How does a binder grip a site where greasy side chains lie among polar groups, many of them on loops? The target here, a VOC domain-containing protein, presents methionines on its strands, a leucine and a phenylalanine on a neighbouring loop, and acidic and hydroxyl groups around a short helix. A nanobody has to cover the nonpolar surface while leaving the polar groups with hydrogen-bond partners or access to water.

Target sequence: MSRMLFVNLPVADLPASMAFYAALGFENNPQFTDETAACMVWSEAIYVMLLTHEKWRTFTDRPIPPSHSSEVMLALSHESRDIVDAVNEAAARHGGSADINPRQDLGFMYSRSLADPDGHVWEMMWMDMSAMENS

Starting nanobody: EVQLVESGGGLVQPGGSLRLSCAASGRTSSITFNGWFRQAPGKGRELVASINVKNGKKYYPDSVEGRFTISRDNAKRMVYLQMNSLRAEDTAVYYCAAFRFLPPLYFYEYWGQGTQVTVSS

Modelled complex:
């Protein structure tokens, strides 16, 4: 079995969160989606599982934090600066927040931060990897 | 250890030109990117030009595109910034930078002391 990452996120409004993640470029897998949970696919190995609060609580007693608190920030790589910008602006149009941290541009690396409707933080980034091909 | 020393800053009228120079010394063979950054009073440091050392690809933000040009002379261990059509908003301390990129997300960074550029009539 190939190695996979599943990121489980508790969400207040499952249909709204599904639309948000679709706008960021995730694809819903309807085979693993119902009224309590939605599978949002980034790649063959990377998935976000959006869980209603009721469903989340079947897995853990740990409290769901308030939307302005974060334990983790998650990062995704993109093919260009333009895509980083487009995804950040899509977040603002679909009930999330753009630019929740200052932008970072070092020339070889570009990143912008966003939050989903429940306050989960994503760092969207691009890096120039071509200088590393000979090392 | 990489050391960077900028020169060429000064006072210039709007519409004028300046060429900044950056002399690099030390173990420069490990550098993967060079850049020029600037910091105006009350603002954060911002990128104005970068160059990929391996393939020569250059990047400029919209605010300077078409007016500034980064270049390198590898034999002389020099990095340059040609600044044309200067405007008052280009007034800042300009810094030369060098980066050794360590995938996936880490890098070492080296900075010069900065050189003042003032655009004023």
């Amino acid at each position: 079995m190939s190695r996979m990452l599943f990121v489980n996120l508790p969400v207040a409004d499952l249909p709204a969160s599904m639309a948000f993640y679709a706008a960021l470029g995730f694809e819903n897998n309807p085979q693993f989606t119902d009224e309590t949970a939605a599978c949002m696919v980034w790649s063959e190995a990377i998935y976000v599982m959006l869980l209603t609060h009721e469903k989340w609580r079947t897995f853990t007693d740990r409290p769901i934090p308030p939307s302005h608190s974060s334990e983790v920030m998650l990062a995704l790589s993109h093919e260009s600066r333009d895509i980083v910008d487009a995804v950040n602006e899509a977040a603002a149009r679909h009930g999330g927040s753009a630019d929740i941290n200052p932008r970072q541009d070092l020339g070889f690396m570009y990143s912008r931060s966003l939050a989903d409707p429940d306050g989960h933080v994503w760092e969207m980034m691009w890096m120039d990897m071509s200088a590393m091909e000979n090392s | 250890e990489v050391q960077l020393v900028e020169s060429g800053g000064g006072l210039v009228q709007p519409g004028g030109s300046l060429r900044l120079s950056c002399a690099a010394s030390g173990r420069t063979s490990s550098i993967t990117f060079n850049g020029w950054f600037r910091q105006a009073p009350g603002k954060g440091r911002e990128l104005v030009a970068s160059i990929n050392v391996k393939n020569g690809k250059k990047y400029y933000p919209d605010s300077v595109e078409g007016r500034f040009t980064i270049s390198r002379d590898n034999a002389k261990r020099m990095v340059y910034l040609q600044m044309n059509s200067l405007r008052a908003e280009d007034t800042a301390v300009y810094y030369c930078a060098a980066f050794r990129f360590l995938p996936p997300l880490y890098f070492y960074e080296y900075w010069g002391q900065g050189t003042q550029v003032t655009v004023s009539s």

Nothing here is measured: all structures and outcomes are computed predictions. Residues are numbered sequentially along each chain, without an antibody numbering scheme.

In the starting model, the binder's CDR3 lays Phe99, Phe101 and Phe107 against target Phe108, and Leu105 against target Met125 and Met127. Framework residues Phe37 and Leu47 meet target Leu106, while CDR1 and CDR2 reach the short helix. Each trial is compared with the best design so far, called the reference, and every replacement is in the binder.

The first trial, Thr32Tyr, makes computed binding go down. Thr32 in CDR1 rests against target Ala131 in the helix. With tyrosine there, the nanobody cannot be placed reliably, so its new contacts are unknown. The large ring may be hard to accommodate so close to the helix.

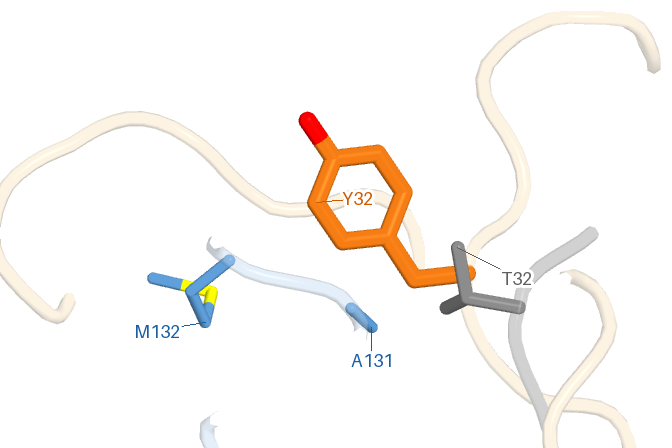
Thr32Tyr beside target Ala131 and Met132, with the old side chain in gray, the new one in orange and target residues in blue. Throughout, dashed lines are the polar contacts of just the one model drawn; the discussion ignores those that don't recur across predictions.

Trial 2, Thr32Arg/Tyr59Phe/Phe107Leu, is also predicted to impair binding. In the reference, Thr32 touches target Ala131, Tyr59 of CDR2 touches target Arg81, and Phe107 covers target Leu106 and Phe108. The variant adds a charge, removes a hydroxyl and gives up a ring all at once. It yields no dependable arrangement, and no single replacement can be blamed.

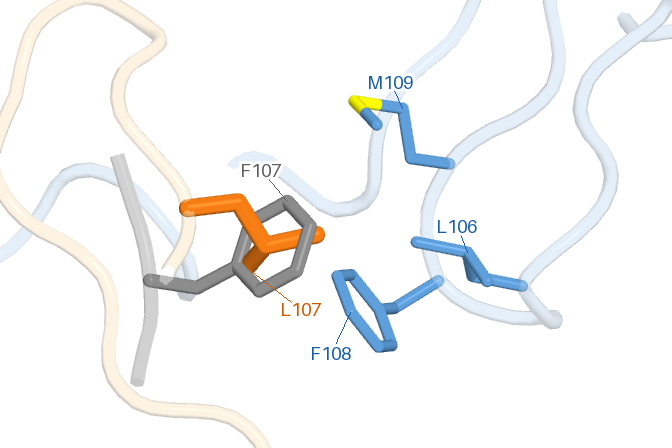
Phe107Leu with target Leu106, Phe108 and Met109.

With Leu105Phe in trial 3, the modelled interface improves. This CDR3 position keeps its contacts with target Met125 and Met127 and now reaches target Ser77 as well. Flexible, sulfur-containing methionines sit well against aromatic rings, so phenylalanine probably covers these strands better than leucine does. Nearby, binder Phe107 trades target Leu106 for Met127, while binder Leu47 and Pro103 let go of target Gly107 and Met132, respectively. The variant becomes the reference.

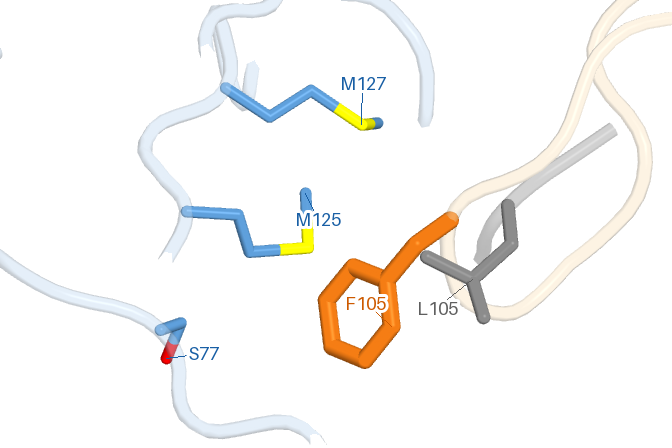
Leu105Phe with target Ser77, Met125 and Met127.

Trial 4 introduces Phe33Tyr/Tyr59Ile/Phe99Met, and computed binding falls sharply. In the current reference, all of the replaced rings touch target Phe108. They include Tyr59, which now also lies against target Gly107 and hydrogen-bonds to target Asp128. Altering them together may break up the enclosure around that phenylalanine, but the variant's placement is too uncertain to confirm it.

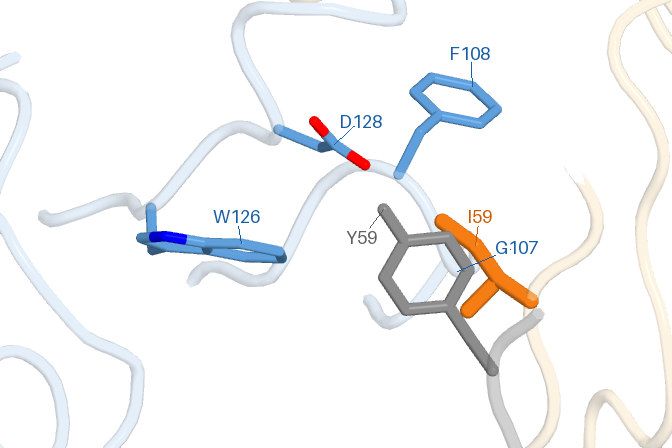
Tyr59Ile with target Gly107, Phe108, Trp126 and Asp128.

Phe107Leu alone, in trial 5, is expected to give a weaker binder. Phenylalanine spans target Phe108 and Met127, whereas leucine reaches only Phe108. The hydrogen bond from binder Asn55 to target Ser130 also disappears. Leucine is suitably greasy, but in this setting it seems too small to bridge the loop and the strand.

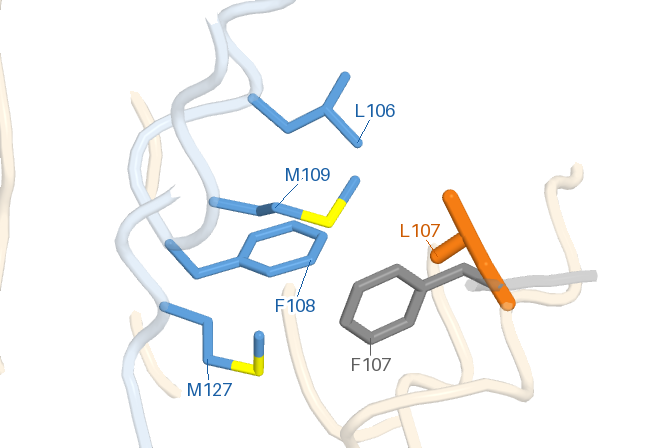
Phe107Leu among target Leu106, Phe108, Met109 and Met127.

In trial 6, Phe107Thr, the modelled interface deteriorates badly. No trustworthy binding geometry emerges once the ring between target Phe108 and Met127 is gone. Threonine is shorter and more polar than leucine, which suggests that this position depends on nonpolar bulk.

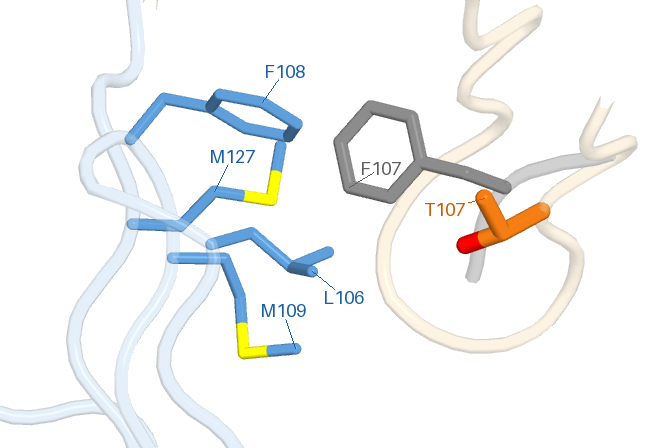
Phe107Thr laid onto the earlier design's pose, with target Leu106, Phe108, Met109 and Met127.

Trial 7, Phe99Tyr, leaves computed binding essentially unchanged. Either ring sits against target Leu106 and Phe108, so the added hydroxyl appears to be tolerated without contributing anything. The reference keeps Phe99.

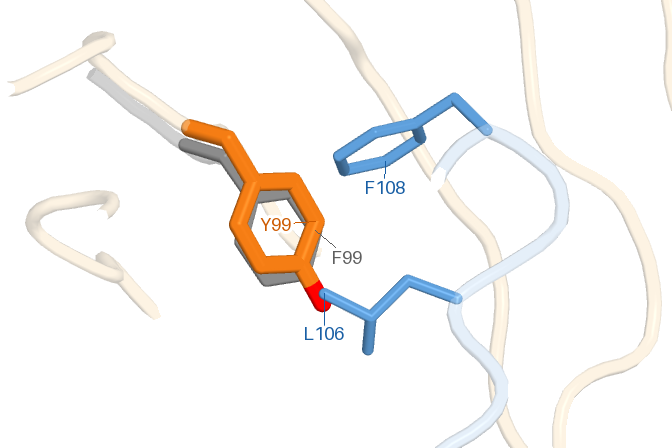
Phe99Tyr with target Leu106 and Phe108.

Asn52Tyr/Tyr59Arg/Phe107Gln, in trial 8, is predicted to impair binding severely. In the reference, Asn52 of CDR2 hydrogen-bonds to target Asp128 and Ser130, Tyr59 bonds to the same aspartate, and Phe107 covers nonpolar surface. Arginine might look a natural partner for an aspartate, but the variant finds no reliable position. Polar glutamine at 107 is a plausible culprit given the threonine result, although this trial cannot separate the replacements.

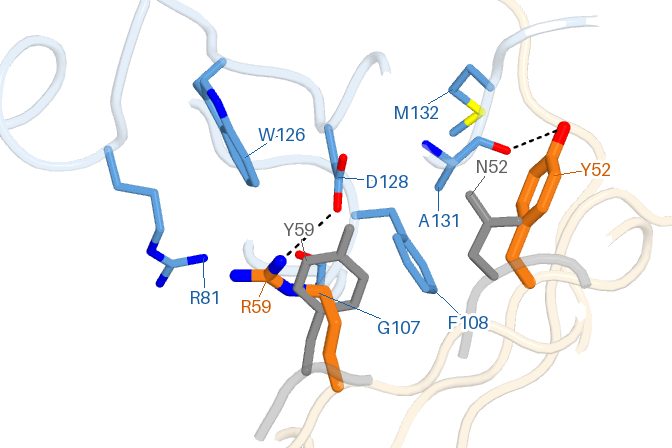
Tyr59Arg and Asn52Tyr with target residues including Arg81, Phe108, Asp128 and Ala131.

Trial 9 makes the replacement Asn52Ser, and computed binding goes up. Serine gives up the hydrogen bonds to target Asp128 and Ser130 and bonds instead to the backbone of target Ala131. Binder Asn55 switches to the backbone of target Ser130, and binder Phe33 and Lys54 both gain contact with target Met132. The shorter side chain may let the helix settle more closely against CDR1 and CDR2. Ser52 joins Phe105 in the reference.

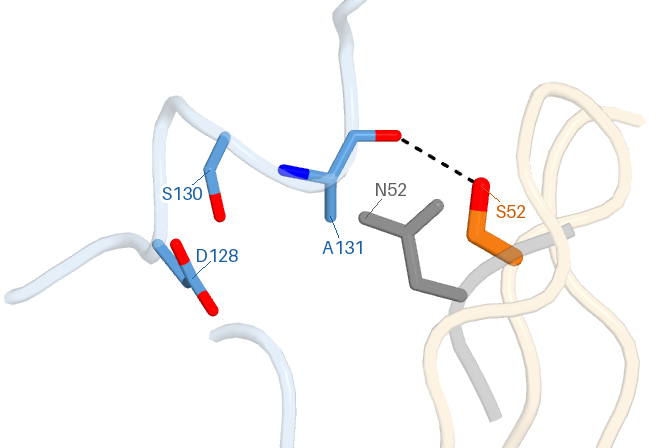
Asn52Ser with target Asp128, Ser130 and Ala131.

The Pro104Tyr variant of trial 10 is expected to be a weaker binder. This CDR3 proline only grazes target Met127, and the larger tyrosine finds no lasting partner. In CDR1, Thr32 gains target Met132 while Phe33 loses target Ala131. The direct contacts explain little; proline's restricted backbone may help to shape the loop.

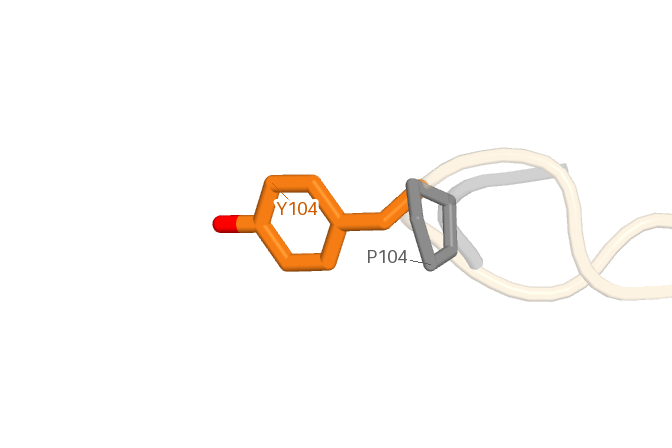
Pro104Tyr, with no target residue near enough to be drawn.

With Tyr59Ala in trial 11, the modelled interface deteriorates. Alanine still touches target Phe108 but loses target Gly107 and Asp128, including the hydrogen bond to the latter. Binder Ser50 also loses its bond to the backbone of target Leu106. Tyrosine seems to suit this boundary because it offers a ring to the loop and a hydroxyl to the carboxylate.

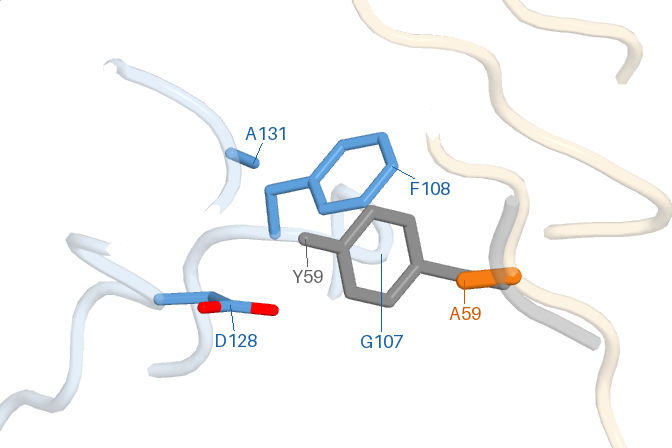
Tyr59Ala with target Gly107, Phe108, Asp128 and Ala131.

Trial 12, Tyr59Ser, likewise lowers computed binding. Serine retains only the contact with target Gly107, and its hydroxyl presumably sits too near the binder's backbone to reach target Asp128. Binder Lys57 moves against target Asp128 and Ala131, apparently without making up the loss. A hydroxyl alone does not stand in for tyrosine.

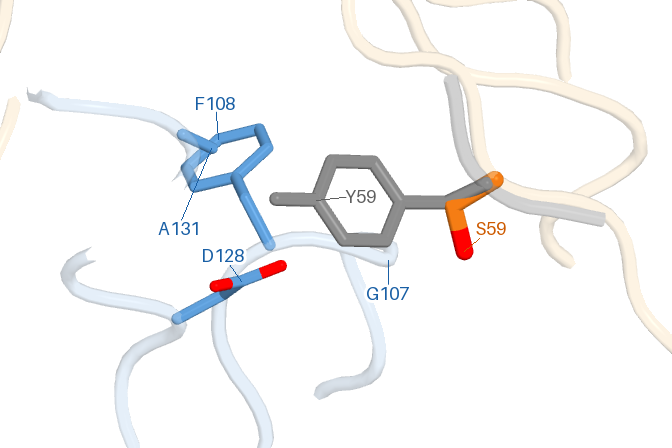
Tyr59Ser with target Gly107, Phe108, Asp128 and Ala131.

Trial 13 combines Phe101Leu/Pro103Ala/Tyr108Arg in CDR3 and is predicted to improve binding. Leu101 only brushes target Met127 and Met132, which the phenylalanine contacted more fully. Binder positions 103 and 108 have no persistent target contact before or after. The visible gain is at binder Phe105, which now also meets target Trp126. The loop may be seating that ring better, but the contacts do not reveal which replacement is responsible. All three pass into the reference.

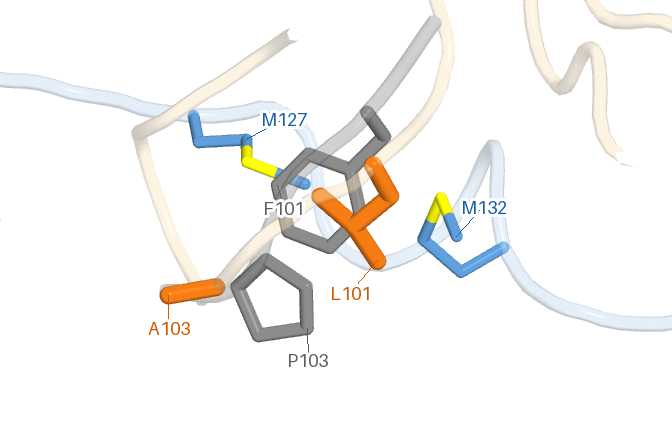
Phe101Leu and Pro103Ala with target Met127 and Met132.

Phe107Asp, in trial 14, sends computed binding steeply down. The reference ring lies against target Phe108, Met109 and Met127, and aspartate holds none of them. Burying a carboxylate among nonpolar groups is costly, which probably explains its withdrawal. Other CDR3 residues pick up contacts, but binder Phe37 loses target Leu106 and binder Phe105 loses target Ser77.

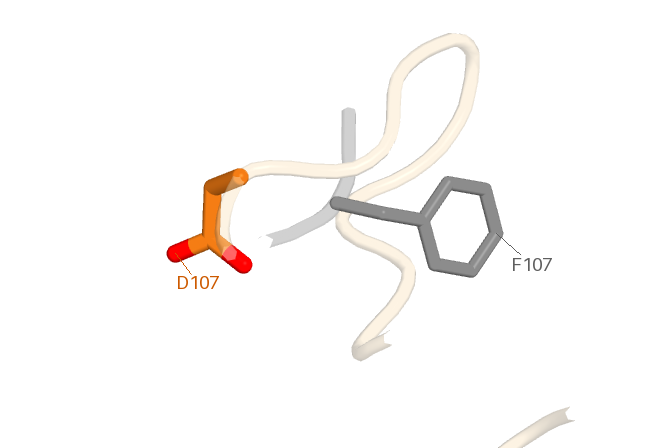
Phe107Asp with the old binder laid onto the new pose and no target residue near enough to be drawn.

In trial 15, Phe33Ile/Leu101Ile/Pro104Leu is expected to make a much weaker binder. Ile33 keeps target Phe108 and Met132 but loses Ala131. Ile101 rests on target Met132, and Leu104 reaches target Met129. With contacts gained as well as lost, the size of the drop is not readily explained. Removing the ring at 33 or the proline at 104 could each contribute.

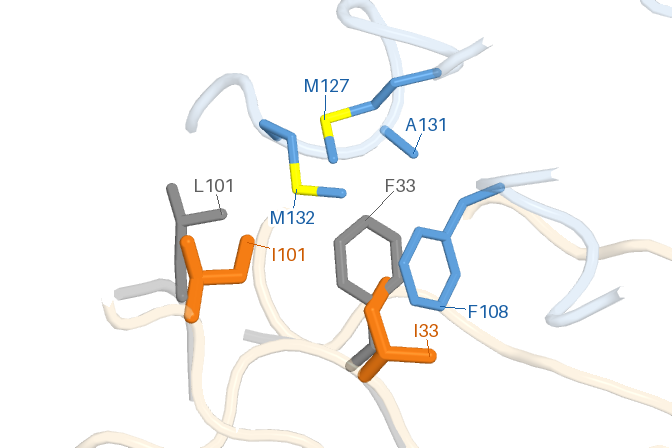
Phe33Ile and Leu101Ile with target Phe108, Met127, Ala131 and Met132.

Trial 16 brings Ser52Pro/Tyr106Phe/Phe107Tyr, and the modelled interface deteriorates greatly. Proline has no hydrogen-bond donor, and the link from position 52 to the backbone of target Ala131 is lost. Binder position 106 gives up its faint contact with target Ala75 and Met125, while Tyr107 exchanges target Met127 for Leu106. The whole nanobody shifts, and its Ser50 detaches from target Leu106 and Phe108. The proline is a reasonable suspect, but so is the new hydroxyl in the nonpolar surroundings of 107.

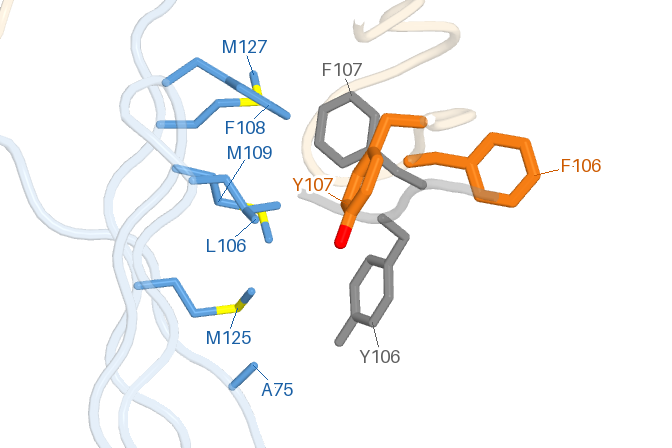
Phe107Tyr and Tyr106Phe with target Ala75, Leu106, Phe108, Met109, Met125 and Met127.

With Thr32Asn/Tyr106Glu/Phe107Leu in trial 17, computed binding stays about level. Asn32 skims target Met132 just as threonine does, and Glu106 has no stable target partner. Leu107 keeps target Phe108 and Met109 but misses Met127, while binder Leu101 closes on target Met132. Leucine at 107 carries a predicted cost in trial 5, so either its companions or the changes to the reference since then may compensate. The reference is retained.

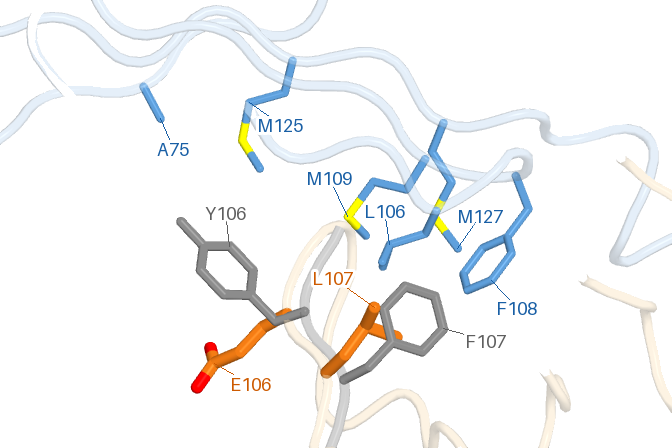
Phe107Leu and Tyr106Glu with target Ala75, Leu106, Phe108, Met109, Met125 and Met127.

Trial 18, Phe33Tyr, makes little difference to predicted binding. Tyrosine preserves the contacts with target Phe108 and Ala131 and loses target Met132, against which binder Leu101 now settles. This hints that Phe33Tyr is not the main problem in trial 4, though the surrounding sequence differs. Phe33 stays.

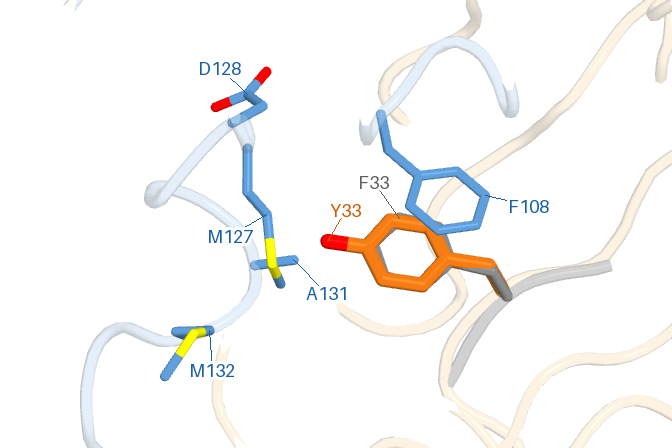
Phe33Tyr with target Phe108, Met127, Asp128, Ala131 and Met132.

The best design is the one from trial 13, which carries Asn52Ser/Phe101Leu/Pro103Ala/Leu105Phe/Tyr108Arg. Its interface is modelled with confidence, and it is expected to be a much stronger binder than the starting nanobody.

Final sequence: EVQLVESGGGLVQPGGSLRLSCAASGRTSSITFNGWFRQAPGKGRELVASISVKNGKKYYPDSVEGRFTISRDNAKRMVYLQMNSLRAEDTAVYYCAAFRLLAPFYFREYWGQGTQVTVSS

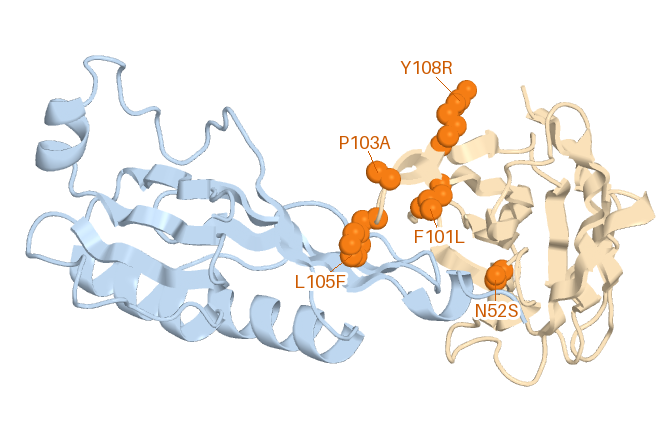
The whole final complex, with the target in pale blue, the binder in pale orange and side chains that differ from the start as orange spheres.

The predictions favor a binder that covers this target's nonpolar centre with rings. Binder Phe105 lies across target Ser77, Met125, Trp126 and Met127, and binder Phe107 links target Phe108 and Met109 to Met127. Position 107 calls for a large hydrophobic side chain, with leucine passing in only one setting. Binder positions 33 and 99 flank target Phe108 and accept either phenylalanine or tyrosine. Framework Phe37 and Leu47 cover target Leu106, although no trial tests them.

At the polar rim, the models prefer a small hydrogen-bonding serine at binder position 52, facing the helix backbone, and tyrosine at 59, touching target Phe108 while bonding to target Asp128. In the final model, binder Lys57 adds a salt bridge to that aspartate, and binder Ser50 and Asn55 bond to the target's backbone. The predictions argue against polar or charged side chains at 107, short ones at 59, a bulky ring at 32 and a large residue in place of Pro104.